The target is a bacterial flavin reductase.

Target sequence: MLNQARASAEQLSPHDQAEFRRALGHYPTGVCIVTAQHDNKPIGMTIGSFTSVSLDPPLVGFLPAHSSQTWPLIAKAGAFCVNILADDQSDLPGRFAKRDADRFQDIAHSRSSLDLPVFDGVVAWIDCTLHSAHEAGDHLFVMGNVLTLSVVRDRPPLLFCRGAFGGFVAGT

Starting sequence of the 75-residue minibinder: SGMSLQELFKKINELLKELAQMPKSPEVRRLIRQGVKVLRRVLIMIDEGDDDEDELDELIEEYEEIQAAVDEMNQ

A model of the two together, with the target as the first chain:
């Protein structure tokens, strides 16, 4: 007797990009904005691919696309801050995905320990120096050395799942 | 003594860790910005395989100026 759940399973092609993205969208991610300074002005880019990498030495990672026009500037800066967004900050990710010349206009922010932009109200921030960048298909796999970090606000993190923003609710 | 580019990279990261832990006066903030600029130039040299000894010497001098300022503040 076959399990009815197996009979309803959908098989998708990894070479159909829409199907690939749809399948991966079932894996929830956090939402971060990676910030830096370029020519004494703040810059930032939205990242959903953030991960821990190592406890000793303390390393974190993320995967910017090769098509990003912001990542080369952050890489030249050599230091960056990962801003872990709260569930009440869902309006920020789209702002840093656009080619707006003044993305930081009217956004309240302060400075991290490395003097890098930190948005007011984030859950946490992580100050890094660039460790390495490795080719990963149409992306780079970037690792950062963690120098300092802070948990700022006791609030659920912003999540992204199935094309929608949401918050974390702990189970029983 | 002649510091290699890789040794400078390690040293500037260590210096930035120390600065990041210090109270944030205007002078400390200035030194952080200066140190990040040194780090950026070092990373560009590493990525390009640049072996310009004059530029490396200049970066070492900038690093040493930051280190001396930090040492003075900690007296």
């Amino acid at each position: 007797m076959l399990n009815q759940a197996r009979a309803s399973a959908e098989q998708l092609s990894p070479h159909d990009q829409a199907e690939f993205r749809r399948a991966l969208g079932h894996y929830p991610t956090g939402v971060c904005i990676v910030t830096a300074q370029h020519d004494n002005k703040p810059i930032g880019m939205t990242i959903g691919s953030f991960t821990s990498v190592s406890l000793d030495p303390p390393l974190v990672g993320f995967l910017p696309a090769h098509s990003s026009q912001t990542w080369p500037l952050i890489a030249k800066a050599g230091a960056f801050c990962v801003n872990i967004l709260a569930d009440d900050q869902s309006d920020l990710p789209g702002r840093f995905a656009k080619r707006d010349a003044d993305r930081f206009q009217d956004i309240a922010h302060s400075r991290s320990s490395l003097d890098l932009p930190v948005f007011d109200g984030v859950v946490a921030w992580i100050d890094c120096t660039l460790h390495s960048a490795h080719e990963a298909g149409d992306h780079l796999f970037v690792m950062g050395n963690v120098l300092t970090l802070s948990v700022v606000r006791d609030r659920p993190p912003l999540l992204f799942c199935r094309g929608a923003f949401g918050g974390f609710v702990a189970g029983t | 003594s002649g510091m290699s580019l890789q040794e400078l990279f390690k040293k500037i990261n260590e210096l930035l860790k120390e600065l990041a832990q210090m109270p944030k006066s205007p002078e400390v903030r200035r030194l952080i910005r200066q140190g990040v600029k040194v780090l950026r130039r070092v990373l560009i040299m590493i990525d390009e395989g640049d072996d310009d000894e004059d530029e490396l010497d200049e970066l070492i001098e900038e690093y040493e100026e930051i280190q001396a300022a930090v040492d003075e503040m900690n007296q």

All structures and binding effects described here were computed, not measured in an experiment.

## Candidate 1: Ile32Asn

Predicted affinity for the target fell sharply with Ile32Asn, taking the starting design as the running best. Ile32, on the binder's second helix, had rested against the target's Leu114, pairing two hydrophobic side chains. With asparagine there, the binder could not be placed reliably on the target. A polar amide is a poor partner for leucine, so the substitution probably removed an important nonpolar contact.

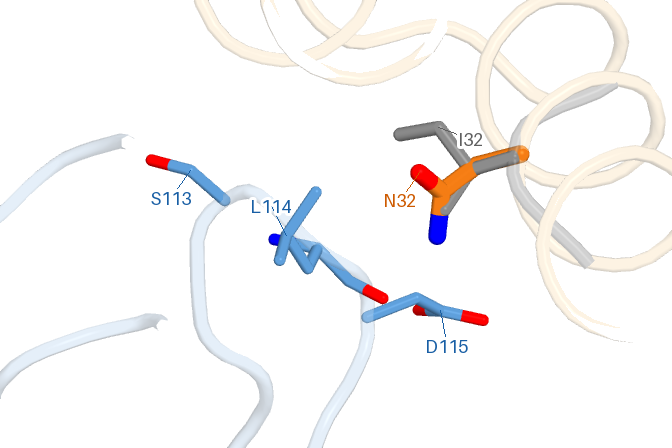
Ile32Asn overlaid on the earlier design's pose near target Ser113, Leu114 and Asp115, with the old side chain in gray, the new one in orange and target residues in blue. The close-ups each come from a single predicted structure, whose polar contacts are dashed; the text follows the consensus of the predictions, so the two can differ.

## Candidate 2: Ile32Asp

In the prediction, Ile32Asp made the binder far less sticky toward the target. Again the isoleucine that met the target's Leu114 was gone, and again no trustworthy binding mode emerged. Burying a charge is costly, but the neutral asparagine had also fared very poorly, so the loss of hydrophobic surface was the likelier common cause. Ile32 stayed.

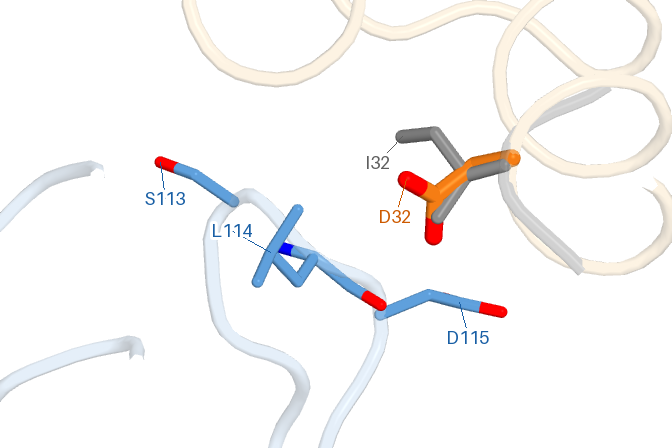
Ile32Asp overlaid on the earlier design's pose near target Ser113, Leu114 and Asp115.

## Candidate 3: Ala20Tyr

With Ala20Tyr, the binder was expected to bind much less tightly. Ala20, on the binder's first helix, had nestled against Ser113 and Leu114 in a target loop. The tyrosine version had no dependable position on the target. Alanine's methyl group lets a helix come very close to its partner, and an aromatic ring probably did not fit in that space. The starting design remained the running best.

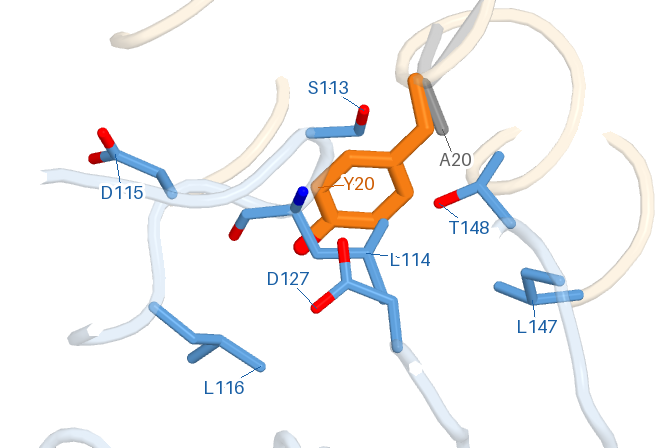
Ala20Tyr overlaid on the earlier design's pose, with target residues including Ser113, Leu114 and Leu147.

## Candidate 4: Arg40Tyr

The model indicated that Arg40Tyr strengthened the interface. Arg40, on the binder's second helix, had lain against Lys76 and Ala77 of a target helix, whereas the tyrosine lay against Ala75 and Lys76. The swap removed a positive charge from beside the target's lysine and offered a flat ring to nearby nonpolar carbons. Either could have helped. This candidate became the running best.

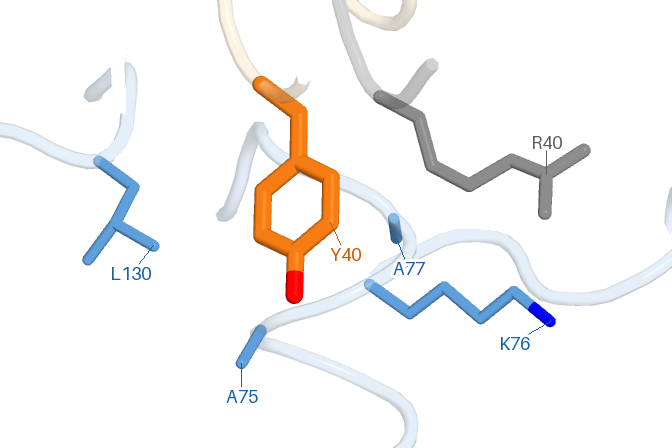
Arg40Tyr beside target Ala75, Lys76, Ala77 and Leu130.

## Candidate 5: Leu43Phe

The computed effect of Leu43Phe on binding was favorable. One helical turn beyond Tyr40, the binder's Leu43 had touched Leu130 and His131 on a target strand. Phenylalanine kept those contacts and reached Ser132 as well, while the binder's Leu39 gained contact with the target's Gly78. The broader ring seemed to cover more of the strand while staying hydrophobic. It was carried forward along with Tyr40.

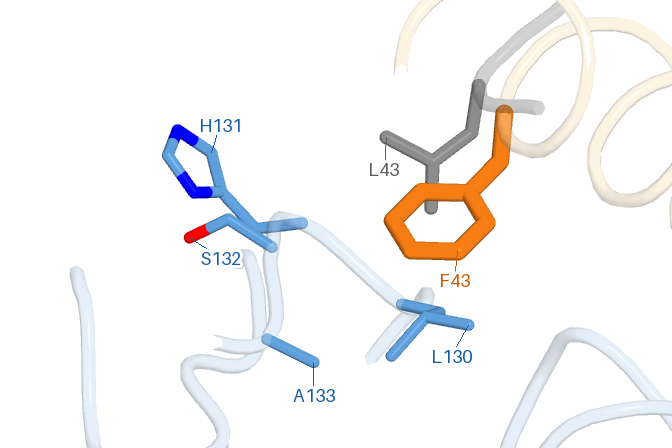
Leu43Phe beside target Leu130, His131, Ser132 and Ala133.

## Candidate 6: Lys24Asn

The Lys24Asn variant was predicted to bind less tightly than the running best. Lys24 sat in the loop between the binder's helices, where it leaned on the target's Ser113 and hydrogen-bonded to its backbone. Asparagine made no lasting contact with the target, perhaps because it was too short.

Elsewhere, the salt bridge from binder Arg29 to target Asp115 disappeared, as did the contact between binder Leu39 and target Gly78. The lysine was kept.

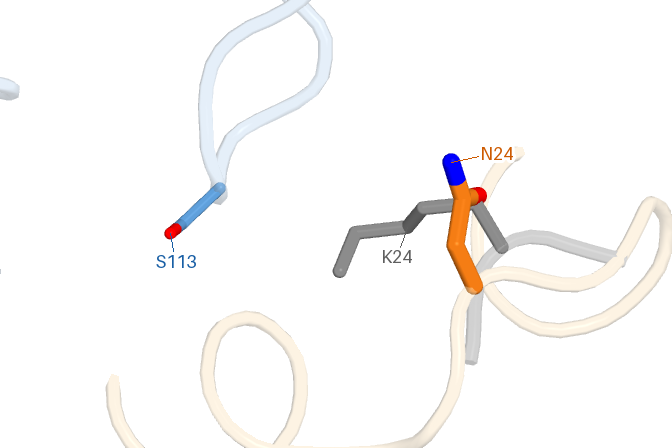
Lys24Asn near target Ser113.

## Candidate 7: Lys24Thr

Modelled affinity decreased with Lys24Thr, relative to the running best. Threonine also lost hold of the target's Ser113, and the binder's Leu39 again parted from the target's Gly78. This time the salt bridge made by binder Arg29 was not among the losses, so breaking it could not explain both results. Both replacements could form hydrogen bonds, which suggested that what they lacked was lysine's reach or its charged tip. Lys24 stayed.

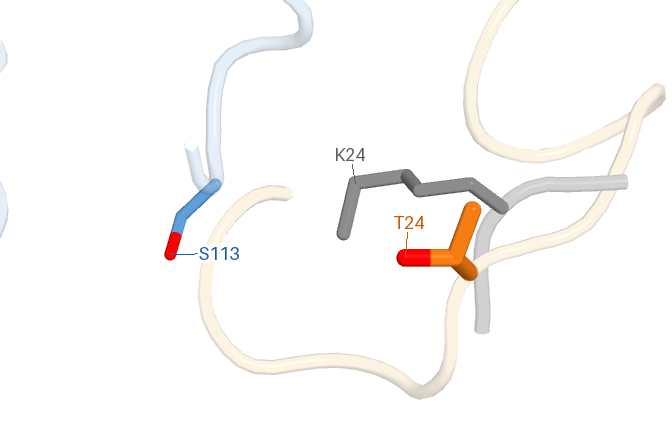
Lys24Thr near target Ser113.

## Candidate 8: Leu16Met

Leu16Met left the binder less sticky toward the target in the prediction. Leu16, on the binder's first helix, had only grazed the target's Leu114, Thr129 and Leu147. Methionine settled more firmly against Thr129 alone, yet that firmer contact brought no benefit. The branched leucine may have filled the space better or supported the binder's own fold, but the contacts did not settle the question. The substitution was dropped.

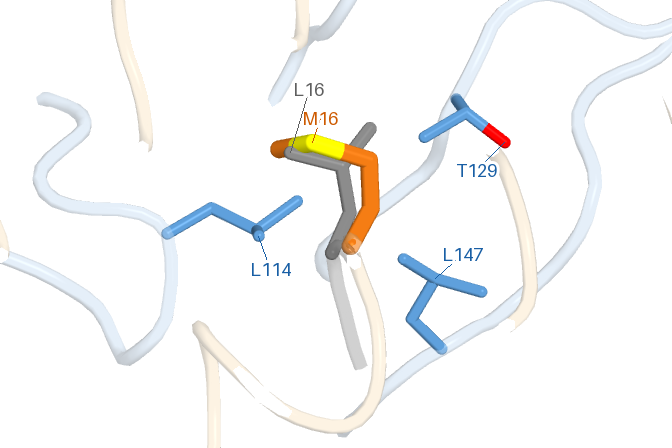
Leu16Met near target Leu114, Thr129 and Leu147.

## Candidate 9: Val36Arg

With Val36Arg, weaker binding was expected. Val36, in the middle of the binder's second helix, had sat against the target's Ala79. Arginine preserved that contact and added a hydrogen bond to the backbone of target Leu114. The new bond was evidently not enough, possibly because a long, charged side chain was hard to accommodate so close to the target's surface. The running best was unchanged.

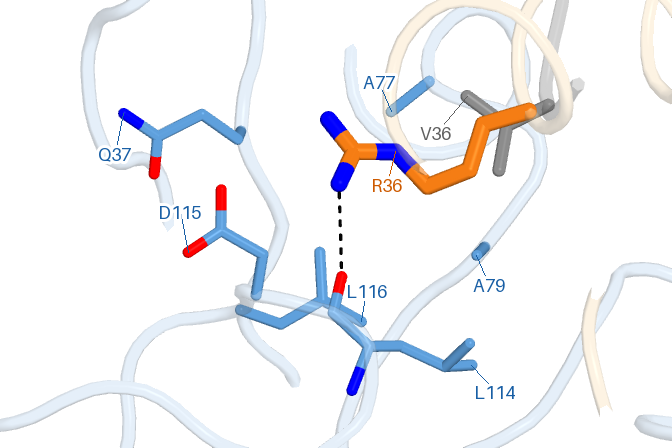
Val36Arg among target residues including Ala79, Leu114 and Asp115.

## Candidate 10: Ala20Met

According to the model, Ala20Met greatly weakened the interface. The binder's alanine had fitted against target Ser113 and Leu114, but with methionine the binder's placement became uncertain. Methionine is flexible and hydrophobic, yet it shared the fate of the rigid tyrosine tried earlier. That pointed to size as the problem at this position, and Ala20 was retained.

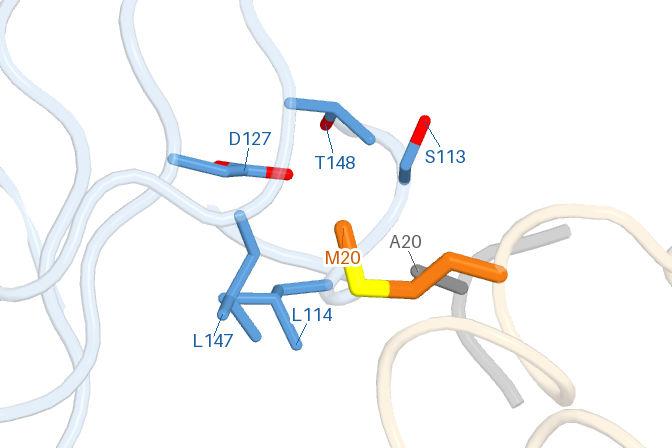
Ala20Met near target residues including Ser113, Leu114 and Leu147.

## Candidate 11: Val36Ala

Val36Ala had a favorable effect on predicted binding. Where the binder's valine had touched target Ala79, alanine touched the neighboring Gly78. The binder's Arg33 also gained hydrogen bonds to the backbone of target Leu114 and Asp115, and its Tyr40 gained contact with target Leu130.

A smaller side chain plausibly let the second helix settle closer, which would also fit the poorer result with arginine here. Alanine's greater preference for helices may have contributed too. This candidate became the running best, carrying Ala36, Tyr40 and Phe43.

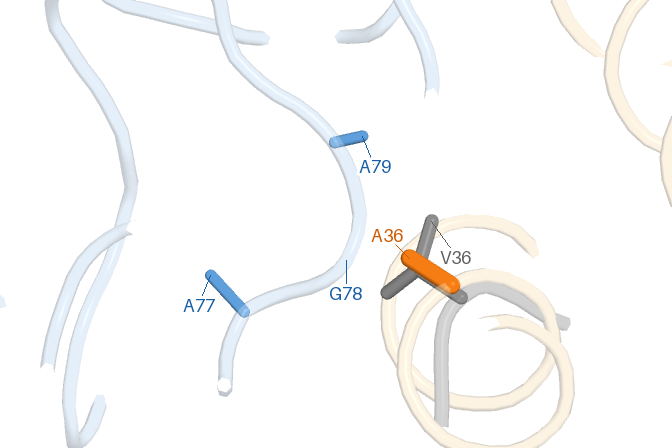
Val36Ala beside target Ala77, Gly78 and Ala79.

## Candidate 12: Phe43His

The Phe43His variant was expected to hold the target less tightly than the running best. The binder's phenylalanine had covered target Leu130, His131 and Ser132, and histidine lost touch with His131. Farther away, binder Asn13 lost a hydrogen bond to target Asn145, binder Arg33 lost its bond to the target's Leu114 backbone, and binder Tyr40 came away from target Leu130.

Since phenylalanine had outdone both leucine and the smaller, more polar histidine ring, the site appeared to favor breadth and hydrophobicity together. Phe43 stayed.

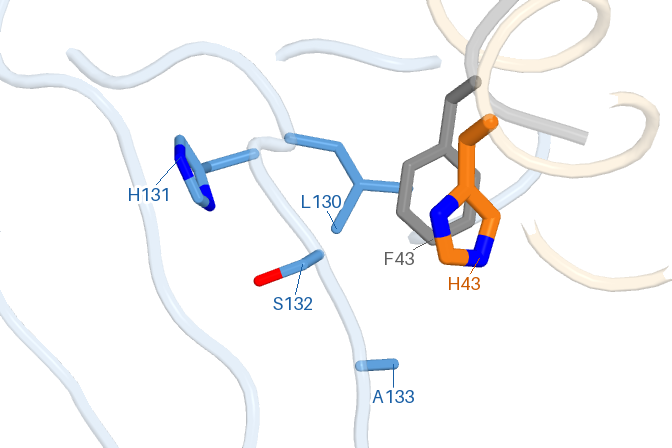
Phe43His beside target Leu130, His131, Ser132 and Ala133.

## Candidate 13: Arg33Lys

Computed affinity dropped below that of the running best with Arg33Lys. On the binder's second helix, Arg33 had rested against target Gln37 and Asp115, formed a salt bridge with Asp115 and hydrogen-bonded to the backbone of Leu114 and Asp115. Lysine traded all of this for a hydrogen bond to the target's Asn40.

The charge was unchanged, so the difference probably lay in shape. Arginine's flat guanidinium group can donate hydrogen bonds across a wider span than lysine's compact amino group. The arginine was kept.

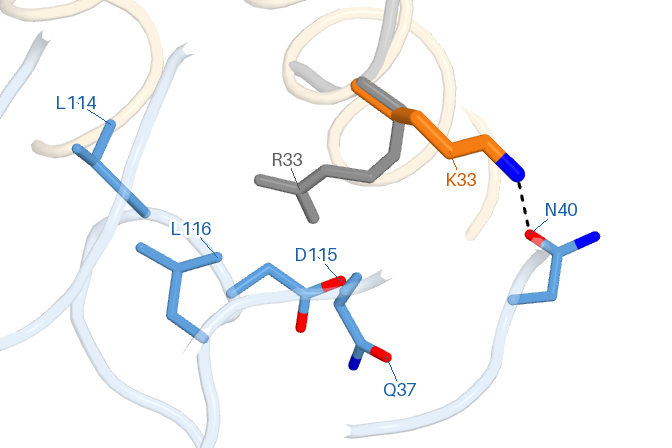
Arg33Lys among target Gln37, Asn40, Leu114, Asp115 and Leu116.

## Candidate 14: Asp47Gln

As modelled, Asp47Gln made the binder neither noticeably more nor less sticky. Asp47, toward the end of the binder's second helix, had only brushed the target's Ala133, and glutamine did the same. At this edge of the interface, losing a negative charge and adding a little length seemed to matter little. The substitution was not carried forward.

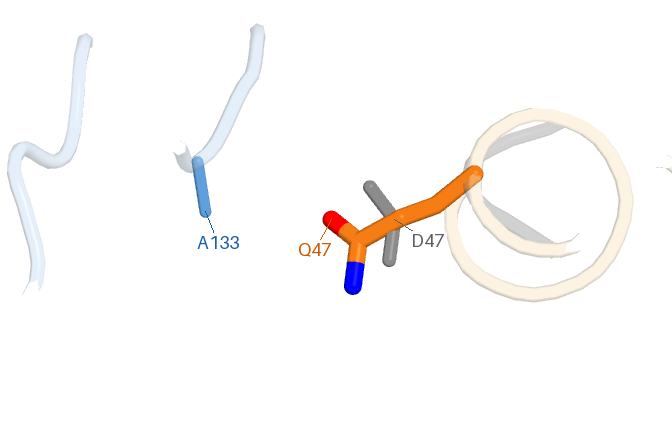
Asp47Gln near target Ala133.

## Candidate 15: Pro23Glu

With Pro23Glu, the binder was predicted to bind about as tightly as before. Neither proline nor glutamate made persistent contact with the target from this spot in the binder's loop. Replacing proline can loosen a backbone, but any such effect here had no clear cost, even next door to Lys24. The running best stood.

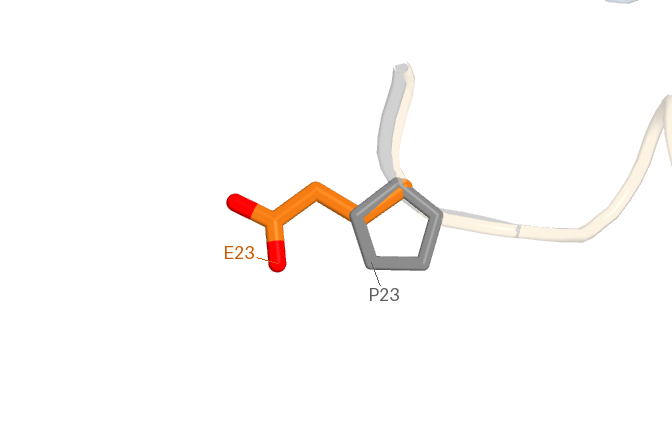
Pro23Glu, with no target residue close enough to be drawn.

## Candidate 16: Lys11Arg

The model suggested that Lys11Arg left the interface about as strong as it had been. Position 11, on the binder's first helix, did not consistently engage the target with either side chain. The hydrogen bond from binder Arg33 to the backbone of target Leu114 was lost without an evident penalty, so that bond alone was probably not decisive. Lys11 was retained.

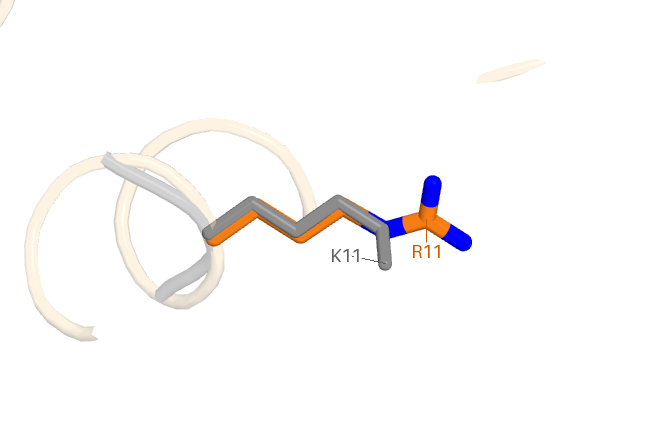
Lys11Arg, with no target residue close enough to be drawn.

## The final design

The best design overall was candidate 11, which combined Val36Ala, Arg40Tyr and Leu43Phe, all on the second helix. Its predicted binding was far better than that of the starting design, and its interface was modelled with confidence.

Final sequence: SGMSLQELFKKINELLKELAQMPKSPEVRRLIRQGAKVLYRVFIMIDEGDDDEDELDELIEEYEEIQAAVDEMNQ

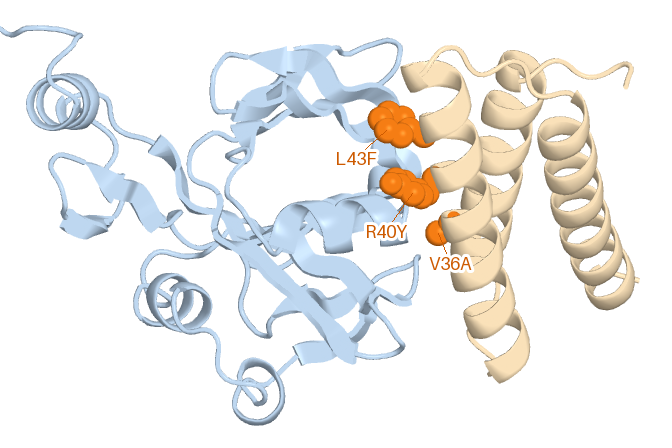
The whole final complex, with the target in pale blue, the binder in pale orange and the side chains that differ from the start as orange spheres.

## What this target wants from a binder

Around the target's Ser113, Leu114 and Asp115, the predictions favored a close, specific fit. The binder did best with a small alanine at position 20 and a hydrophobic isoleucine at 32. A long lysine at 24 reached the Ser113 backbone, and arginine at 33 engaged both the side chain and the backbone of Asp115. Binder Arg29 also paired with Asp115, although it sat near the like charge of target Arg111 and was never varied.

Farther along the binder's second helix, the predictions favored a small residue followed by aromatic ones: alanine at 36 against target Gly78, tyrosine at 40 against target Ala75, Lys76 and Leu130, and phenylalanine at 43 across target Leu130, His131 and Ser132. Binder Leu39 added contact with target Gly78, Thr129 and Leu130, and binder Asn13 hydrogen-bonded to target Thr129 and Asn145, but neither was tested by substitution.

The predictions argued most strongly against bulk at binder position 20 and polar side chains at 32. They also disfavored methionine at 16, short side chains at 24, lysine at 33, and arginine at 36, as well as histidine at 43. Positions 11, 23 and 47 tolerated the substitutions tried, making them the likeliest places to adjust the binder's surface at little cost to predicted binding.